Designing a helical minibinder against RsfS

The surface we are looking at belongs to the ribosomal silencing factor RsfS from Euzebya. It is a stretch of beta sheet bordered by loops and short helices, with aliphatic and aromatic side chains lying among several acidic ones. A minibinder of 63 residues covers it with two helices.

Here is the target: MPISTETITTTGDADLDRIRDQVLTAAEAACEKLAKDVAIMHVGPLVGITDYFLVFSTTNDRQLGSAVDEVEHQLRERHARKPIGREGQKESGWVVLDFGDFVVHAFTAAQRDVYELERLWSDAPRVPFTDPAAAAADG

And here is the starting binder: QDIREEFRRKYREARERIQKENAGESPEEIRKKEWKAYKDLFKEYQKKAEEEEEKEKEEKKNQ

A model of the two together, with the target as the first chain:
Amino acid sequence: MPISTETITTTGDADLDRIRDQVLTAAEAACEKLAKDVAIMHVGPLVGITDYFLVFSTTNDRQLGSAVDEVEHQLRERHARKPIGREGQKESGWVVLDFGDFVVHAFTAAQRDVYELERLWSDAPRVPFTDPAAAAADG
Amino acid sequence: QDIREEFRRKYREARERIQKENAGESPEEIRKKEWKAYKDLFKEYQKKAEEEEEKEKEEKKNQ
Repeated sequence: MPISTETITTTGDADLDRIRDQVLTAAEAACEKLAKDVAIMHVGPLVGITDYFLVFSTTNDRQLGSAVDEVEHQLRERHARKPIGREGQKESGWVVLDFGDFVVHAFTAAQRDVYELERLWSDAPRVPFTDPAAAAADG
Repeated sequence: QDIREEFRRKYREARERIQKENAGESPEEIRKKEWKAYKDLFKEYQKKAEEEEEKEKEEKKNQ
């Protein structure tokens, strides 16, 4: 396949909307395991290797593993997607799930405070996201 | 000075080099090398961020 981006389209882009829906599913899955500080960034133009970063934090290593597992579970069940790569360990406080079109960066809170990926990629537009539990409580 | 600008600059330069040096390879192989560059540079960034954090703690402790 030549290095062609013919399927990457613009505003109203159905492929980008589909990818964003999957990232939102991953964010919801993390929230079901009580992840905090969930951020979704449209990094495509800045990073090039993927379209979105999902970043979230958990309190400890066990919760980190649980949140990552739930993300994998829901992406498989709801979108028939699975990672093409997985990096890091929950014991190190940082796990990466590479889905190709988006990448999940999961941190313990301690590691999150040091790395601050949002500030690293501060020029990337944010995708709005509200924890479903918080939204339901308003209702 | 700004460790975030330094990381972004180094990563952009690494991507450009990788794309030039690997123009004949598949997009998948190029992406793999770009991911490695990202991760390696992010570890440098991690170290610098940890050093910044350590300096900030030391300054607050001395105030």

The structures and binding effects I describe are all computed predictions, and experiments might tell a different story. The binder's first helix runs past target Val47, Leu120 and Trp121, while its second stretches from target Ile49 across the sheet to Val114 and Tyr115. Each candidate is made from the best design so far, which I call the working design, and is compared with it.

We begin on the second helix with Y45T+E50R, and predicted binding is essentially unchanged. Binder Tyr45 lies against target Tyr115 and Leu120 and hydrogen bonds to the Tyr115 backbone; threonine keeps only the Leu120 contact. Binder Arg50 bonds to the backbone of target Val114, which the glutamate simply touched, and the binder shifts. One change may offset the other, but we cannot separate them. Neither is kept.

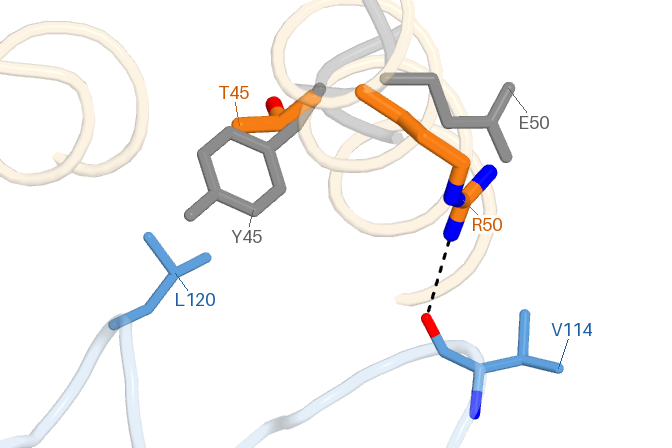
Y45T+E50R near target Val114 and Leu120, with the old binder laid onto the new pose, old side chains gray, new ones orange and target residues blue. These views use one predicted model apiece and draw its polar contacts as dashes; the text goes by what most predictions agree on, which may be fewer bonds.

E50L leaves the modelled interaction about as strong as before. Leucine rests against target Val114 just as glutamate does, which suggests that this contact has no need of a negative charge. We stay with the starting design.

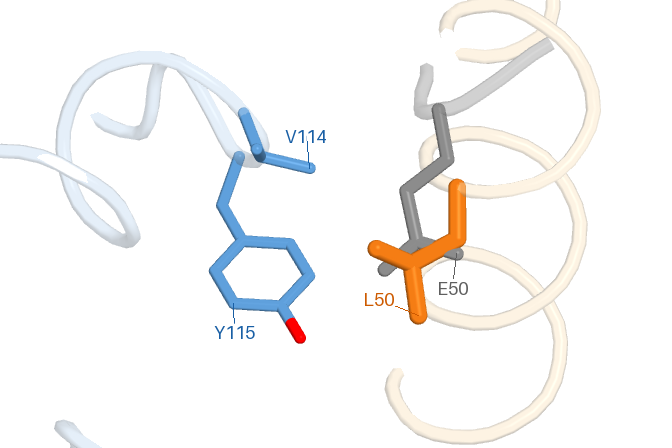
E50L beside target Val114 and Tyr115.

With Q46I, predicted binding is again about the same. Binder Gln46 hydrogen bonds to target Tyr115, whereas isoleucine makes nonpolar contact with both Tyr115 and Trp94. Other contacts come and go, so this looks like an even trade, and it is not adopted.

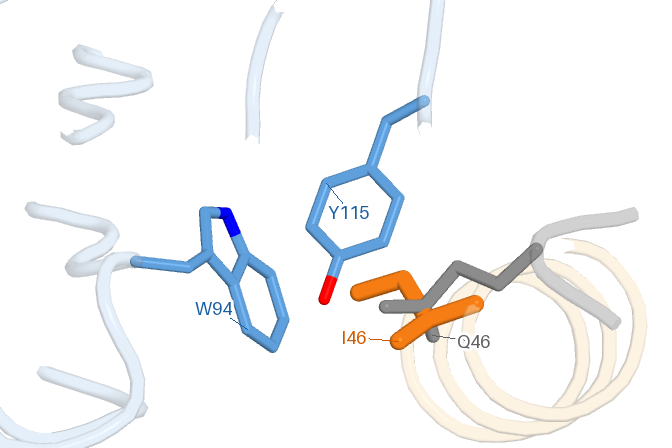
Q46I with target Trp94 and Tyr115.

The candidate R31F+E50V is a far poorer predicted binder. Binder Arg31 forms a salt bridge with target Asp98 and hydrogen bonds to the backbone of Ile49 and Gly100, and a phenylalanine side chain can do neither. The candidate cannot be placed reliably on the target, so we have no new contacts to read. Since position 50 accepts leucine, losing the arginine is the likelier cause, though the pair does not prove it.

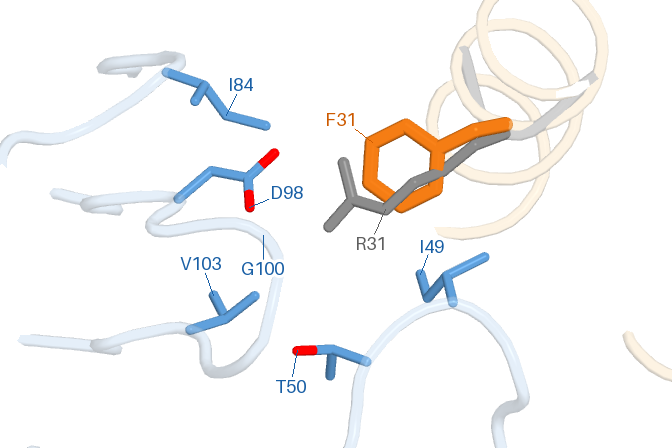
R31F laid onto the earlier design's pose, near target Ile49, Asp98 and Gly100.

F42M makes no appreciable difference to predicted binding. Binder Phe42 sits among target Trp94, Tyr115, Leu117 and Leu120, and methionine still reaches all but Tyr115. A flexible hydrophobic chain apparently can stand in for the ring. The working design keeps phenylalanine.

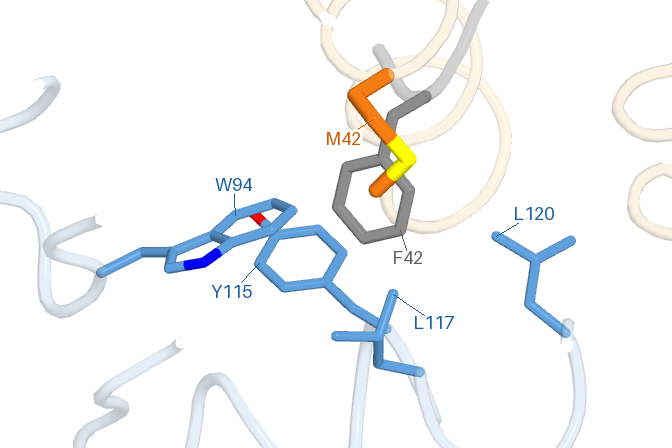
F42M among target Trp94, Tyr115, Leu117 and Leu120.

Further along the same helix, E53K is predicted to strengthen binding. Binder Glu53 has no lasting contact with the target, but lysine reaches Val114 and forms a salt bridge with target Glu116. Turning a negative charge into a positive one beside an acidic residue is a plausible source of the gain. E53K enters the working design.

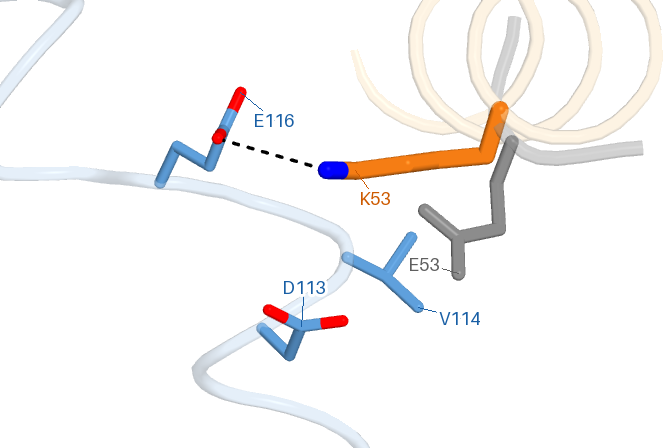
E53K near target Asp113, Val114 and Glu116.

Now take Y11K+K53N, for which predicted binding is sharply reduced. Binder Tyr11 lies against target Val47 and hydrogen bonds to its backbone, so lysine would bring a charge to a nonpolar neighbour. Asparagine at binder position 53 cannot keep the salt bridge to target Glu116. No dependable arrangement of the complex emerges. The starting design manages without that bridge, so I suspect Y11K more, but both may contribute.

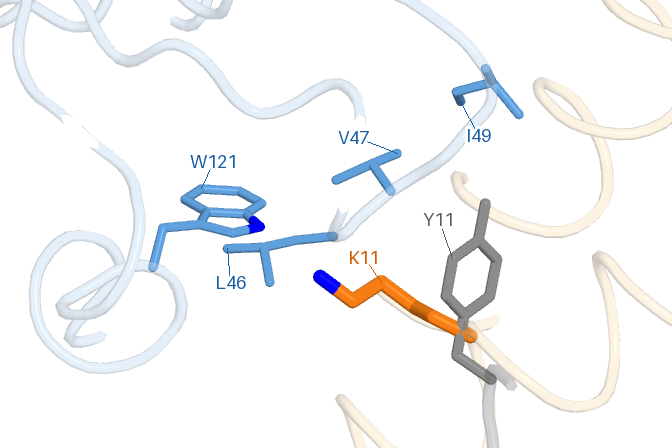
Y11K with target Leu46, Val47, Ile49 and Trp121.

On the first helix, R8Y is predicted to destabilize the complex. Tyrosine, like arginine, bonds to the backbone of target Leu120 and touches Trp121, so the local contacts do not explain the result. Elsewhere, binder Arg4 trades its salt bridge with target Glu116 for one with Asp123. Removing a positive charge near these acids may matter. Arg8 stays in the binder.

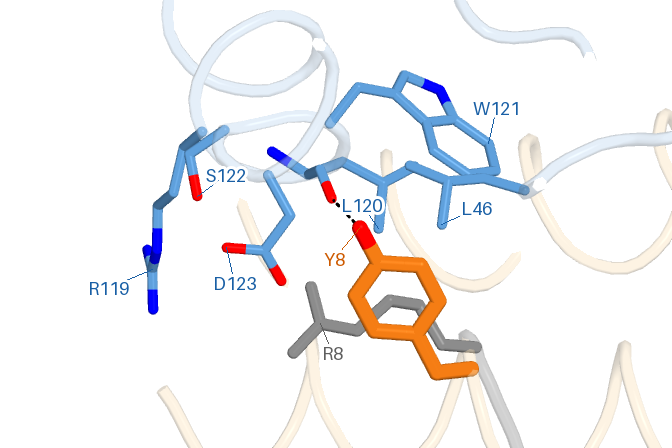
R8Y beside target Leu120, Trp121 and Asp123.

With K39I, the modelled interaction gets much stronger. Binder Lys39 forms a salt bridge with target Glu87, and isoleucine instead leans against that residue. An exposed salt bridge often earns little because water competes for both charges, so nonpolar contact may be worth more here. The neighbours adjust too: binder Tyr38 moves its hydrogen bond from target Trp121 to His105, binder Tyr11 meets Trp121, and binder Trp35 meets target Asp98. We carry K39I forward with E53K.

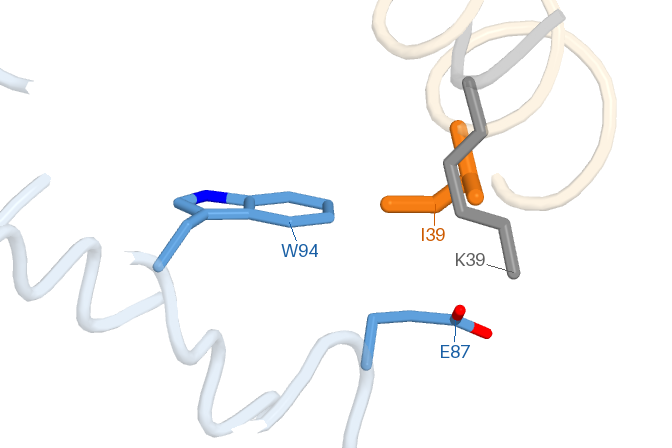
K39I next to target Glu87 and Trp94.

Q46S gives a comparable predicted binder. In the working design, Gln46 now touches target Trp94 and Tyr115, and the shorter serine reaches only Tyr115. That target ring loses contact with binder Glu50 but gains binder Phe42. Together with the isoleucine result, this suggests a tolerant position. Glutamine remains.

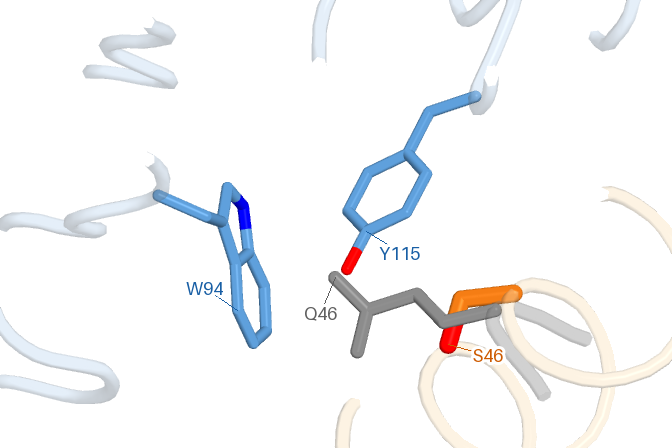
Q46S with target Trp94 and Tyr115.

F7Y+W35I is predicted to weaken binding greatly. Binder Phe7 contacts target Leu120 and Trp121, while tyrosine only grazes Leu120. Binder Trp35 spans target Ile49, Val96, Asp98 and Val103, and isoleucine loses both valines. Binder Tyr11 also loses its bond to the target backbone. A smaller side chain probably covers the sheet less well, although we cannot divide the cost between the mutations.

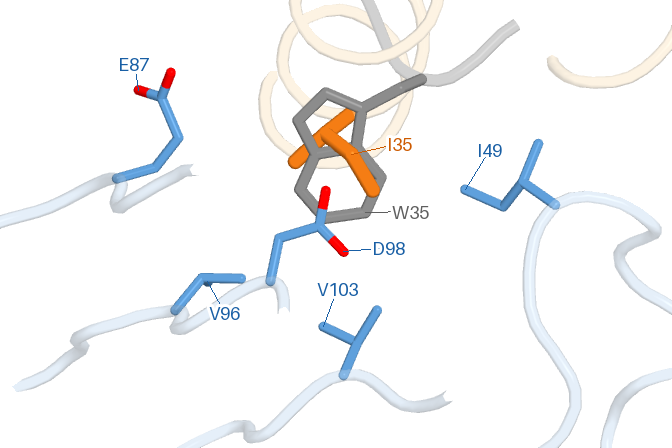
W35I near target Ile49, Val96, Asp98 and Val103.

For Y38V+K43E, the modelled interaction gets far weaker. Binder Tyr38 nestles against target Ile49, Phe53 and His105, hydrogen bonding to the histidine. Binder Lys43 pairs with target Glu87 and touches Trp94. The candidate's position on the target is too uncertain to interpret, but valine lacks the ring's reach and hydroxyl, and glutamate would face another acid. Either could be costly.

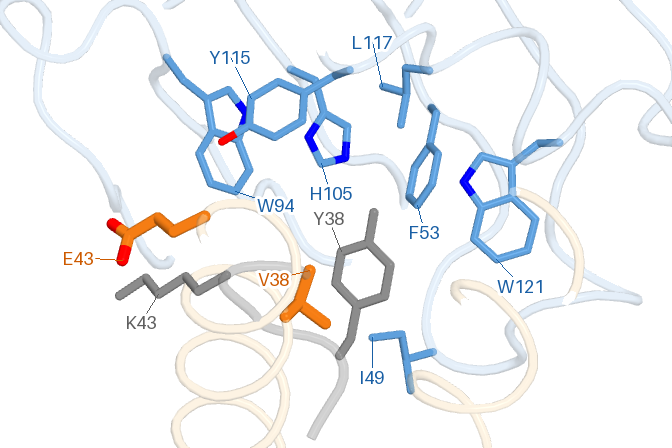
Y38V+K43E with target Ile49, Phe53, Trp94 and His105.

Y45N produces a much poorer predicted binder. Asparagine only brushes target Tyr115, giving up the tyrosine's backbone hydrogen bond and its contact with target Leu120. Binder Glu50 lets go of Tyr115 as well. Recall that threonine here, alongside E50R, is tolerated and still touches Leu120. That hints that the nonpolar contact matters more than the hydrogen bond.

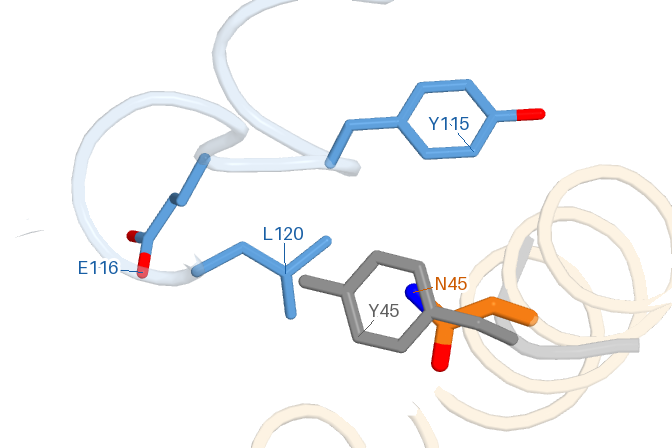
Y45N beside target Tyr115, Glu116 and Leu120.

With F7E, predicted binding is about unchanged, and the mutation is not kept. Glutamate still touches target Leu120 but loses the phenylalanine's contact with Trp121, while binder Arg8 gains a possibly compensating salt bridge to target Asp123. The ring therefore seems dispensable. This turns suspicion toward W35I in the earlier pair, though tyrosine could have a cost of its own.

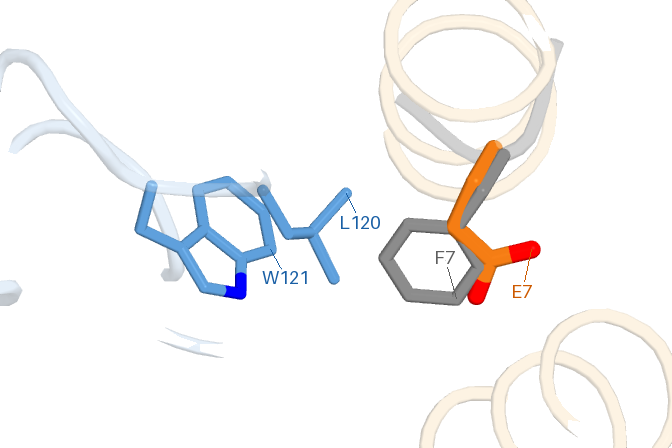
F7E with target Leu120 and Trp121.

E29K+E54A is predicted neither to stabilize nor to destabilize the complex noticeably. Neither binder position engages the target consistently, before or after mutation, so these charges seem to lie outside the interface. The working design stands.

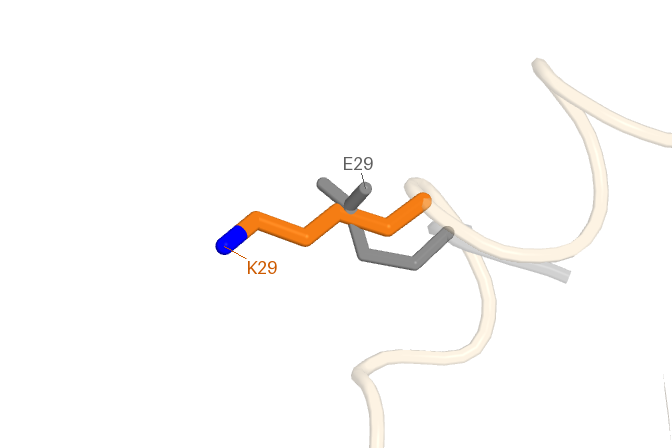
E29K, with no target residue close enough to be drawn.

For R4K+E5A, predicted binding is improved. Binder Lys4 keeps the arginine's salt bridge with target Glu116 and its contacts with Arg119 and Leu120, and now also rests along Glu116. Binder position 5 stays clear of the target, while binder Arg8 gains contact with Leu120 and a salt bridge to target Asp123. A better fit of lysine, or less negative charge near an acidic surface, could explain this. Both mutations are carried forward.

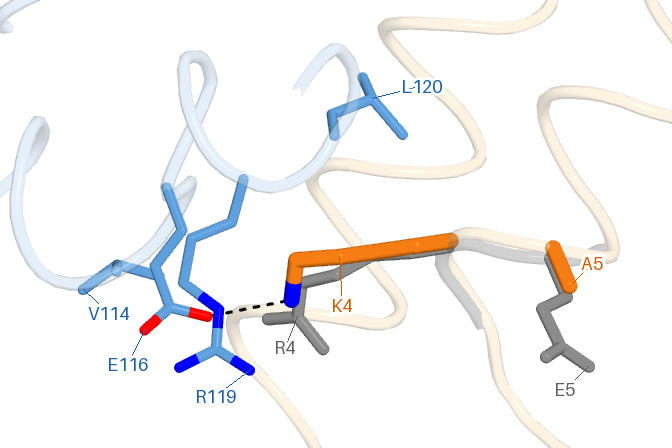
R4K+E5A near target Glu116, Arg119 and Leu120.

Y45G is predicted to destabilize the complex severely. Without a side chain, binder position 45 loses target Leu120 and the bond to the Tyr115 backbone, and hardly meets Tyr115 at all. Binder Lys4 also loses its bridge to target Glu116. Glycine may loosen the helix, but the lost Leu120 contact is something it shares with asparagine and not with threonine. Tyrosine stays.

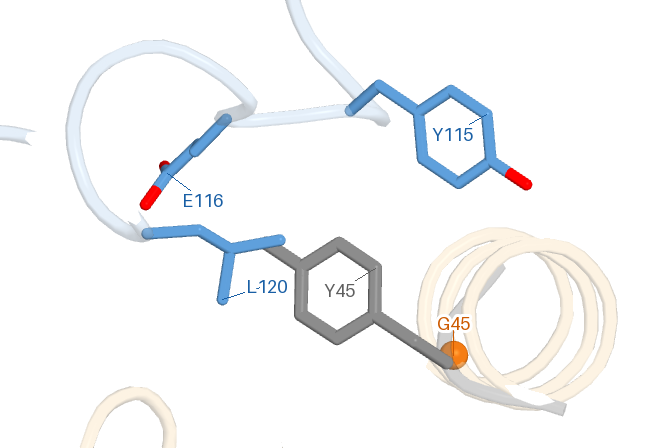
Y45G beside target Tyr115, Glu116 and Leu120.

The best design overall is therefore R4K+E5A+K39I+E53K, a far better predicted binder than the one we started with.

Its sequence is: QDIKAEFRRKYREARERIQKENAGESPEEIRKKEWKAYIDLFKEYQKKAEEEKEKEKEEKKNQ

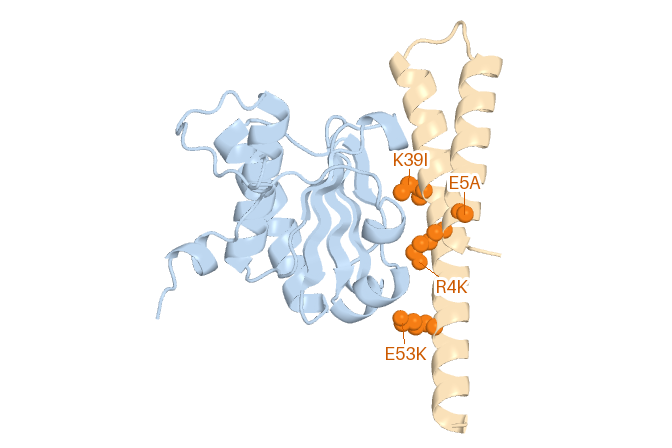
The whole final complex, with the target pale blue, the binder pale orange and the side chains that differ from the start as orange spheres.

So what does this target want? The predictions favor large aromatic side chains on the binder, several of which also offer a hydrogen bond. The clearest case is Tyr45, against target Tyr115 and Leu120. Binder Tyr11 at target Val47, and binder Trp35 and Tyr38 over the sheet, also appear to carry the interface, as does binder Arg31 with its bonds to target Asp98 and the nearby backbone. The evidence for those four comes only from paired mutations.

Around that core, the predictions favor isoleucine over lysine at binder position 39, the largest single gain, even at the price of a salt bridge. They also favor positive side chains at binder positions 4, 8 and 53, near target Glu116 and Asp123, although Lys53 is not among the contacts of the final model. Binder Lys43 supplies a partner for target Glu87. There is more freedom at binder positions 7, 46 and 50, and position 42 accepts methionine.

The predictions argue against asparagine or glycine at binder position 45 and tyrosine at position 8. More tentatively, they argue against shrinking binder Trp35 or Tyr38, putting a charge in place of Tyr11, removing Arg31, or setting an acid opposite target Glu87.